# Interface swaps in a minibinder against L-2-amino-thiazoline-4-carboxylic acid hydrolase

The starting design was an 88-residue minibinder that rested its second and third helices, and the loop joining them, against a bacterial L-2-amino-thiazoline-4-carboxylic acid hydrolase. All structures and binding outcomes described here were computed rather than measured.

Target sequence: MKEQIVIENIENVVNEVASTNRSQVEHRATWMALFFDEMKNAGIDPEPIMRKAVYRCGEIHGAKIRENCADPSDVREFEKTFLNKCGQDTFHMDNIEAKQDCLHISFNYCALLSAWKKLGMDDATCALLCDIAMDGDRGIAKAMGLTLDLSDTLAKGCKTCELNFHK

Starting binder sequence: HKAEKAAKRARREKKAAKVQKLMKNASPKAKDNLEILIEQAVAGDGGMPGGPNGLPPDLIMQTLQKVLTKYEVEHPDEIIALFEQMLQ

In silico complex, binder last:
Amino acid sequence: MKEQIVIENIENVVNEVASTNRSQVEHRATWMALFFDEMKNAGIDPEPIMRKAVYRCGEIHGAKIRENCADPSDVREFEKTFLNKCGQDTFHMDNIEAKQDCLHISFNYCALLSAWKKLGMDDATCALLCDIAMDGDRGIAKAMGLTLDLSDTLAKGCKTCELNFHK
Amino acid sequence: HKAEKAAKRARREKKAAKVQKLMKNASPKAKDNLEILIEQAVAGDGGMPGGPNGLPPDLIMQTLQKVLTKYEVEHPDEIIALFEQMLQ
Repeated sequence: MKEQIVIENIENVVNEVASTNRSQVEHRATWMALFFDEMKNAGIDPEPIMRKAVYRCGEIHGAKIRENCADPSDVREFEKTFLNKCGQDTFHMDNIEAKQDCLHISFNYCALLSAWKKLGMDDATCALLCDIAMDGDRGIAKAMGLTLDLSDTLAKGCKTCELNFHK
Repeated sequence: HKAEKAAKRARREKKAAKVQKLMKNASPKAKDNLEILIEQAVAGDGGMPGGPNGLPPDLIMQTLQKVLTKYEVEHPDEIIALFEQMLQ
């Protein structure tokens, strides 16, 4: 008998700043889902359009991050500019490991997924929207001269996302 | 221009140090929130405005006002003024 995996998305870090940021994340996630749904209703394939837009957004943010790195070739500088306490609390990030050439992060909570579930999106749609949202992080990686690997979690509904930025 | 950005950050860090002194007697929960807000303000635009890991300046100020009120933090007008200066 195969062991069943139960996936939960539990908010364990609570403070005023994290709650405010989660509301903002949920707001844009709601727009993502509704644009997706309305494009489908209009007979337009949403995925290629949304991926281009989200990736472009990531490139814009990545350019600003790069500008604020004292040494953009050192991924430890990227870690300090890209990550902060607000983001870490918002997504309950842990196992953060930064080296000169790579950055690993575990995400234990996804506010985007929370918003999509509240809208009644099915699991397949949530998985797709999650991967589209990761195009933002892929755009940031591009601007930093890095590659982003996502080691396993889209098929699991984003319970734990394992991000690896590397040269 | 990297020297200019470092100078601007250093000026924000001086203002942050003044906030730290004014909030010395604040409750632990107030301090936890204020420390996060200080980090956001010191980072400036490079902190990813509108991104998943940062708050835009108007939400920093709104959250600051909420925290100062909720936890009855002393010197609220001075702290607000310092944050406004950091965010300019």

On binder helix 2, N33, I36 and L37 gathered around target V17, while I36, E39 and Q40 lay along the target stretch from N84 to C86. The binder loop reached target N21, R28, F82, N84, G87 and F91. On helix 3, binder L59 met target Q24, and binder T63, V67 and K70 lined up against target E16, the last forming a salt bridge. Each variant was made from, and compared with, the best design so far, called the template.

1. P52→Q replaced a binder loop proline that lay against target F91. Computed binding was about level with that of the template, which was retained. The glutamine kept the F91 contact, and its backbone formed a hydrogen bond to target N21. The rigid proline ring therefore appeared dispensable, although a flexible polar side chain offered no evident advantage.

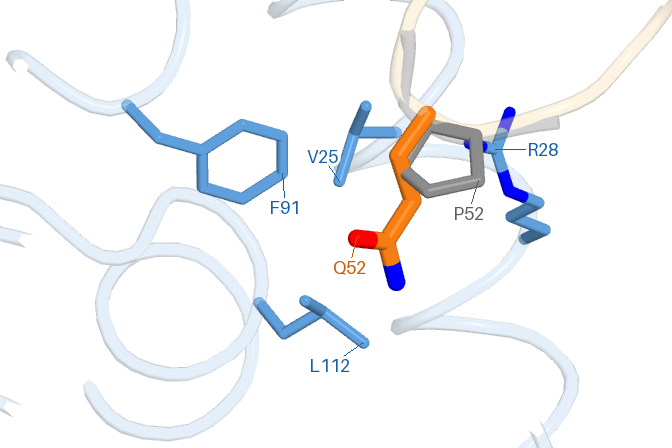
Binder swap P52→Q, with the old side chain in gray, the new one in orange, and target V25, R28, F91 and L112 in blue. Here and below, any dashes link polar atoms that lie close in one sampled model; the text follows the consensus of the predictions, so the two can differ.

2. N53→G removed the side chain of a binder loop residue that hydrogen-bonded to the backbone of target F82, touched target G87 and bonded through its own backbone to target N84. Predicted affinity rose, and the variant became the template. Glycine kept only the N84 bond, but neighboring binder P52 gained a contact with target M93. A smaller, more flexible residue may have let the loop settle further into this nonpolar patch, outweighing the lost hydrogen bond.

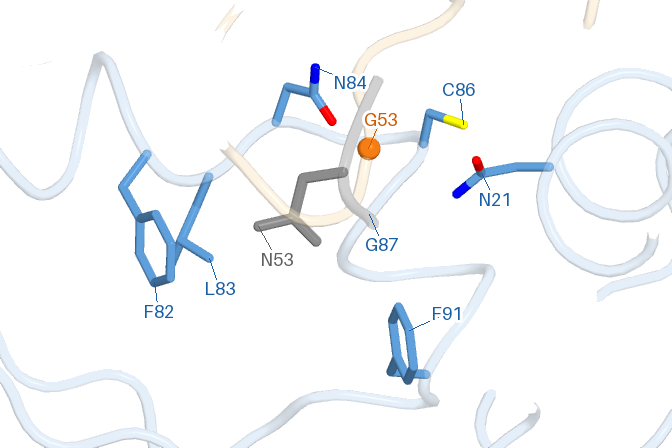
Binder swap N53→G among target N21, F82, N84, G87 and F91.

3. G51→Y put an aromatic ring at a binder loop position that, in the template, only grazed target I65 and F82. The modelled complex seemed about as tightly bound as before, so the swap was not kept. The tyrosine lay against target F82, D137 and I140, hydrogen-bonded to D137 and made a backbone bond to target H61. These additions did not explain the flat result, though the cost of restricting the loop or burying polar groups may have offset them.

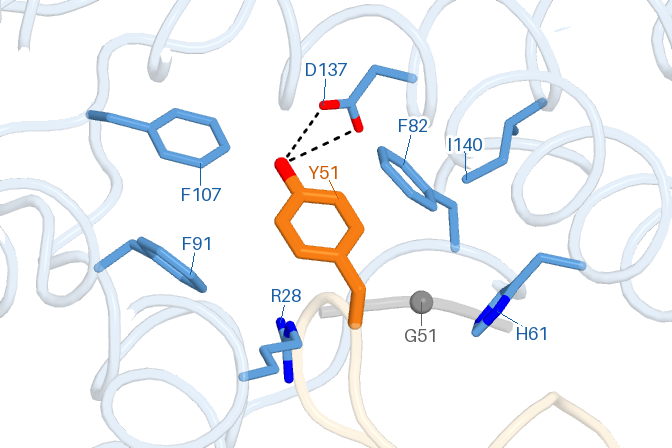
Binder swap G51→Y near target H61, F82, D137 and I140, with the old binder overlaid on the new pose.

4. K5→I changed a lysine on binder helix 1 that hydrogen-bonded to target N68 and the backbone of target E67. According to the structural model, binding was essentially unaffected, and the template stood. Isoleucine made no lasting contact with the target. The lysine's bonds probably contributed little, as is common for exposed polar groups that can bond equally well to water.

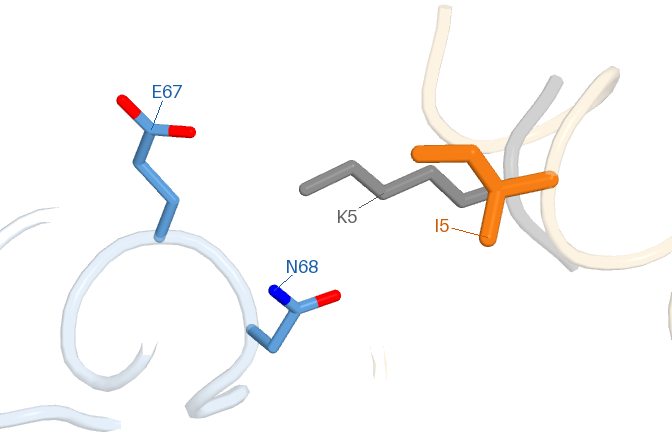
Binder swap K5→I beside target E67 and N68.

5. K5→A cut the same binder lysine, with its bonds to target E67 and N68, back to a methyl group. By the model's reckoning, the variant was about as good a binder as the template, and K5 stayed. Alanine likewise found no steady partner. Two differently sized replacements had given the same result, suggesting that this position was peripheral to binding.

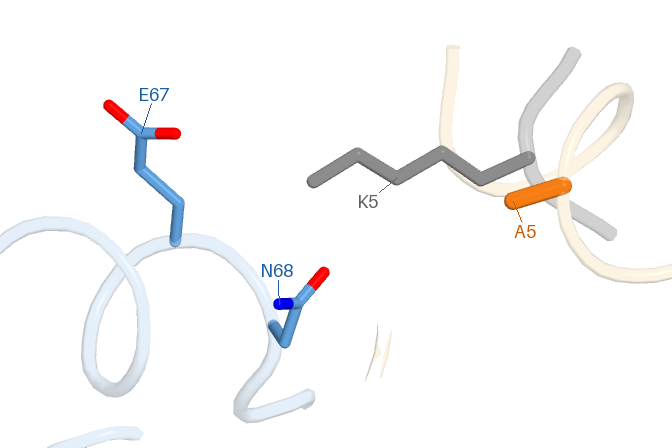
Binder swap K5→A beside target E67 and N68.

6. E39→D/G53→S/G54→N altered the binder at three positions facing target N84. E39 had rested on that residue and hydrogen-bonded to the backbone of target K85, G53 had made a backbone bond to target N84, and G54 had skimmed target N21 and N84. The model indicated little change in interface strength, and none of the swaps was carried forward.

The shorter D39 scarcely reached the target, S53 kept the backbone bond, and N54 added a hydrogen bond to target N84. Binder Q40 gained contact with target C86, while binder P52 lost target F82 and M93. Gains and losses may have cancelled, but the individual effects could not be separated.

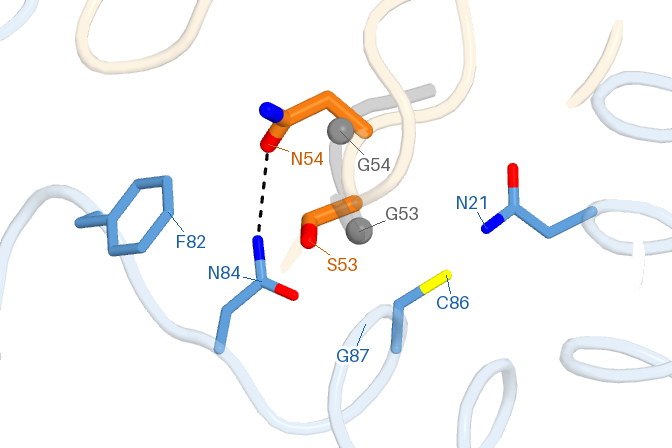
Binder swaps G53→S/G54→N with target N21, F82, N84, C86 and G87.

7. L55→W enlarged a binder loop leucine that sat against target N21. The computed effect on binding was negative, so leucine was retained. Tryptophan touched target V17, T20, N21 and C86 and hydrogen-bonded to N21, but the binder shifted on the target. Binder P49 now met target Q24, and the backbone of binder G50 bonded to target N21 and R28. Meanwhile, binder P52 lost its backbone bond to target N21 and its contacts with target F91 and M93. The bulky ring probably levered the loop off a nonpolar patch worth more than the new contacts.

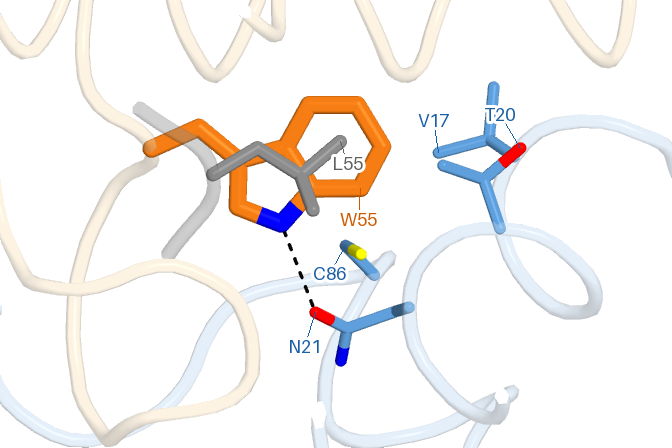
Binder swap L55→W with target V17, T20, N21 and C86.

8. I36→Y replaced an isoleucine on binder helix 2 that nestled among target V17, K85 and C86. Predicted affinity fell below that of the template, and the swap was dropped. Tyrosine kept those partners and added target N15 and D89. Binder L55 gained target T20, but binder N33 lost its packing against target V17. The rigid ring may have been too broad to fit without disturbing its neighbor one helical turn away.

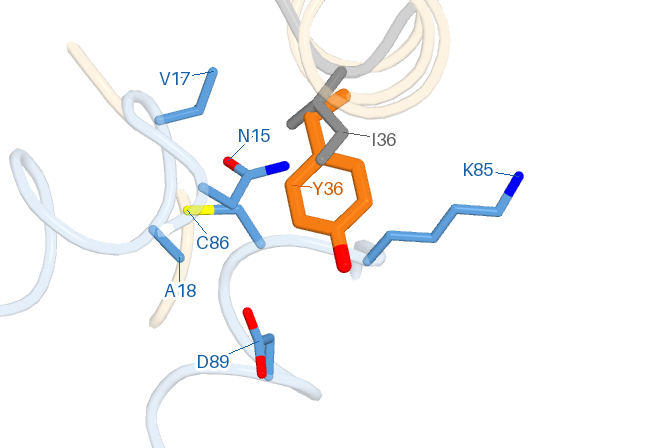
Binder swap I36→Y among target N15, V17, K85, C86 and D89.

9. N33→Y changed an asparagine on binder helix 2 that lay against target E16 and V17 and hydrogen-bonded to their backbone. The modelled complex seemed far more loosely bound, and the template was unchanged. The binder could not be placed reliably, so no new contacts could be assigned. A compact amide can both donate and accept hydrogen bonds close to a backbone, and tyrosine probably could neither reproduce that geometry nor fit the space.

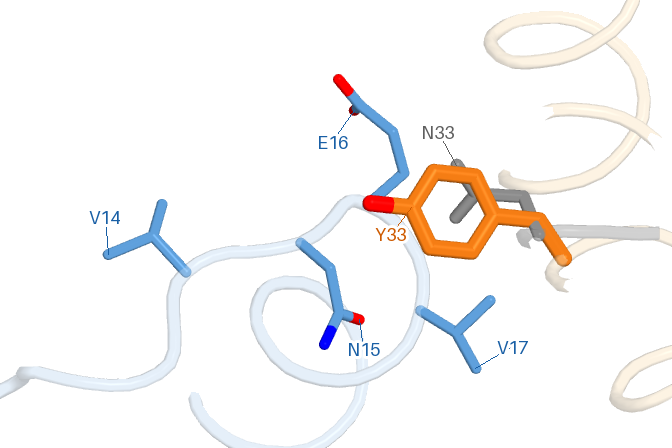
Binder swap N33→Y next to target V14, N15, E16 and V17.

10. I36→V/P49→Y/L55→N combined one swap on binder helix 2 with two in the loop. I36 had contacted target V17, K85 and C86, P49 had brushed target H61 and I65, and L55 had leaned on target N21. According to the structural model, binding decreased sharply, and all three swaps were discarded. No dependable bound arrangement emerged. Reduced nonpolar packing at binder positions 36 and 55, or an altered loop shape, could have been responsible, but no single swap could be blamed.

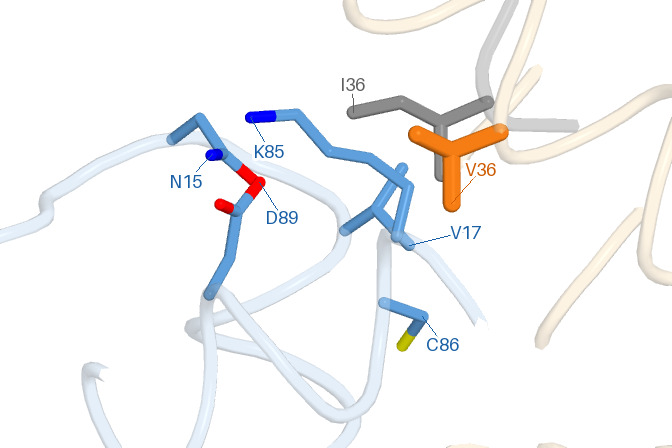
Binder swap I36→V among target N15, V17, K85, C86 and D89.

11. T63→V exchanged a hydroxyl for a methyl group on binder helix 3, where threonine touched target E16 and V17 and hydrogen-bonded to target T20. The model rated the variant about as good a binder as the template, which kept T63. Valine lost the hydrogen bond but fitted against all three residues. The branched shape shared by these side chains seemed to matter more than the hydroxyl.

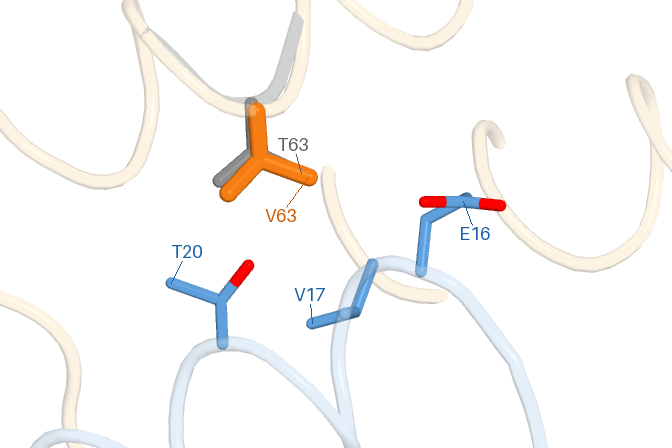
Binder swap T63→V with target E16, V17 and T20.

12. I36→M placed a longer, unbranched side chain where the binder's isoleucine met target V17, K85 and C86. The model indicated a stronger interface, and this variant became the template. Methionine held those contacts and extended to target N15 and D89. Tyrosine had reached the same residues, but methionine did so without costing binder N33 its packing on target V17. Its flexibility probably allowed it to follow the surface without crowding.

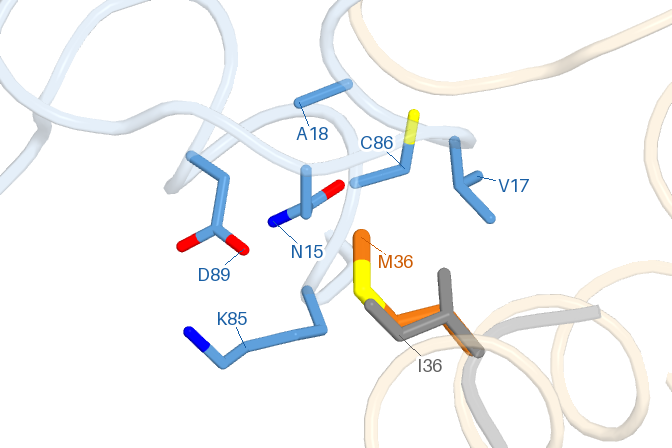
Binder swap I36→M among target N15, V17, K85, C86 and D89.

13. E39→L put a nonpolar residue in place of the binder glutamate that rested on target N84 and bonded to the backbone of target K85. The computed effect on binding was strongly negative, and E39 was retained. Leucine made no persistent contact with the target. Lost contact alone seemed an incomplete explanation, since aspartate had hardly reached the target in variant 6 and was tolerated there. A negative charge near target K85 may have been what mattered, although the accompanying swaps in that variant left this uncertain.

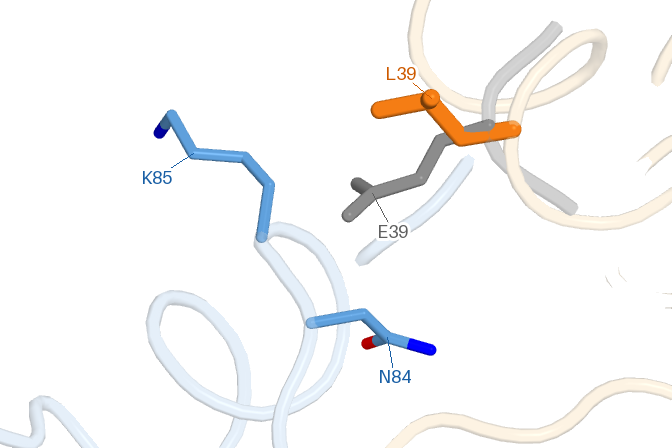
Binder swap E39→L beside target N84 and K85.

14. D45→A removed the carboxylate from a binder loop residue whose backbone hydrogen-bonded to target K64. Predicted affinity sank below that of the template, so D45 stayed. Alanine had no stable target contact, and binder M48 lost its packing against target H61. Because alanine has the same backbone groups, the effect was probably indirect: aspartate may have shaped the loop or drawn it toward the positively charged target lysine.

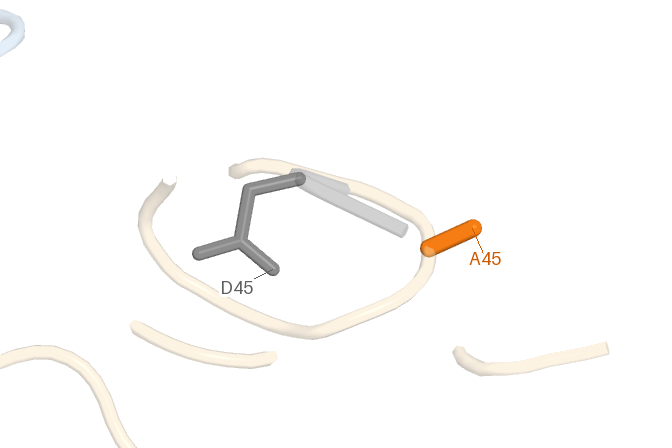
Binder swap D45→A, with the old binder overlaid on the new pose and no target residue near enough to be drawn.

15. Q40→L/G51→Y/P52→Y introduced a leucine on binder helix 2 and two aromatic rings in the loop. In the template, Q40 lightly touched target N84 and C86, and G51 grazed target I65 and F82. P52 lay on target F82, F91 and M93, with a backbone bond to target N21. The modelled complex seemed more tightly bound, and all three swaps entered the template.

L40 settled against target C86, and Y51 against target H61, F82, G136 and I140. Y52 kept the proline's contacts, added target L83 and F107, and hydrogen-bonded to target D137. Elsewhere, binder L55 gained target T20, and binder K5 lost its bond to the backbone of target E67. Fuller occupation of a largely nonpolar pocket was a plausible cause. G51→Y alone had been neutral in an earlier template, but the other two swaps were never isolated, so the gain could be credited only to the set.

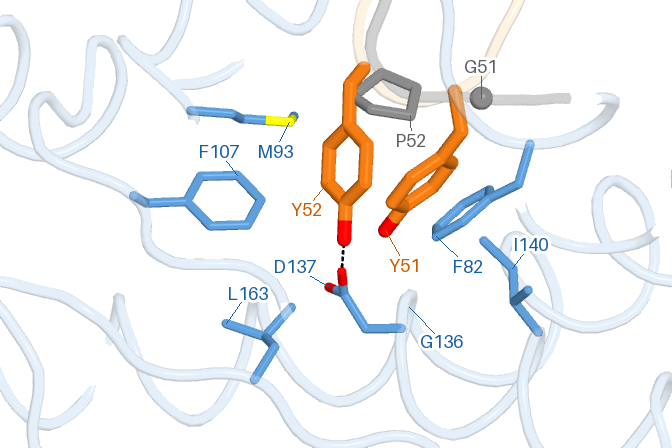
Binder swaps G51→Y/P52→Y among target F82, M93, F107, G136, D137 and I140.

16. M36→I restored the binder's original isoleucine where methionine touched target N15, V17, K85, C86 and D89. According to the structural model, binding was about the same, and the template kept M36. Isoleucine retained target V17, K85 and C86 and gave up the other two. Methionine's advantage in variant 12 thus appeared to depend on context, perhaps mattering less once the binder had more packing elsewhere.

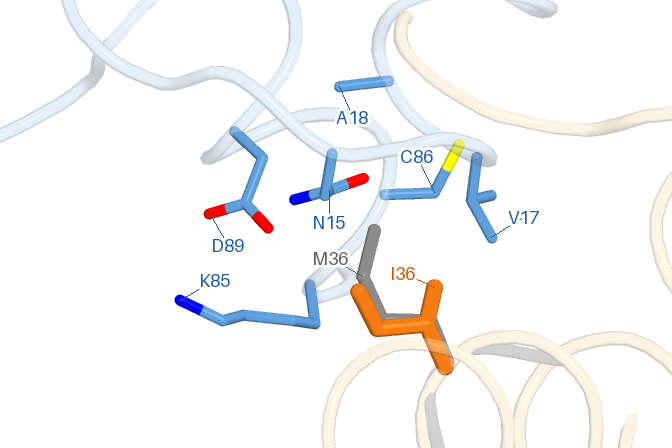
Binder swap M36→I among target N15, V17, K85, C86 and D89.

The best design overall was variant 15, which carried I36→M/Q40→L/G51→Y/P52→Y/N53→G relative to the start. Its predicted binding was far better than that of the starting design, and its interface was modelled with confidence.

Final binder sequence: HKAEKAAKRARREKKAAKVQKLMKNASPKAKDNLEMLIELAVAGDGGMPGYYGGLPPDLIMQTLQKVLTKYEVEHPDEIIALFEQMLQ

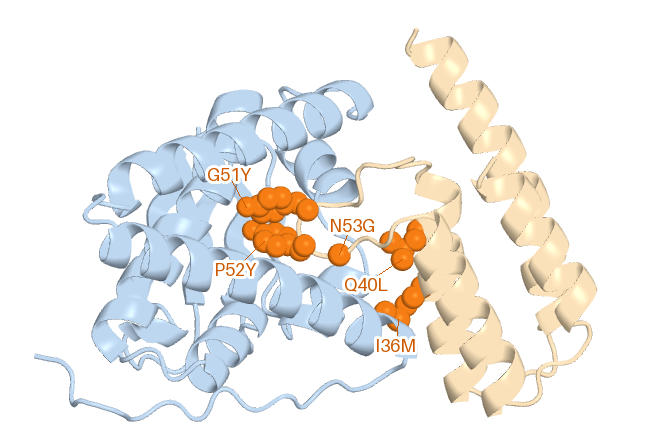
The final complex, with the target in pale blue, the binder in pale orange and the side chains that differ from the start as orange spheres.

The predictions favored a binder whose helix 2 spanned target E16–V17 and N84–C86. This called for a compact asparagine at binder position 33 to bond with the target backbone, methionine or isoleucine at 36, and an acidic residue at 39. In the loop, they favored aspartate at 45, a small residue such as glycine at 53, and leucine at 55. Tyrosines at 51 and 52, filling the pocket around target F82, F91, F107 and I140, were favored as a set with leucine at 40. Helix 3 covered target E16, T20 and Q24 and accepted either threonine or valine at binder position 63, while position 5 on helix 1 mattered little. The swaps to avoid were aromatic rings at binder positions 33, 36 and 55, and nonpolar replacements for the acids at 39 and 45. Added bulk appeared to help only where the target had room for it and the binder's neighboring packing stayed in place.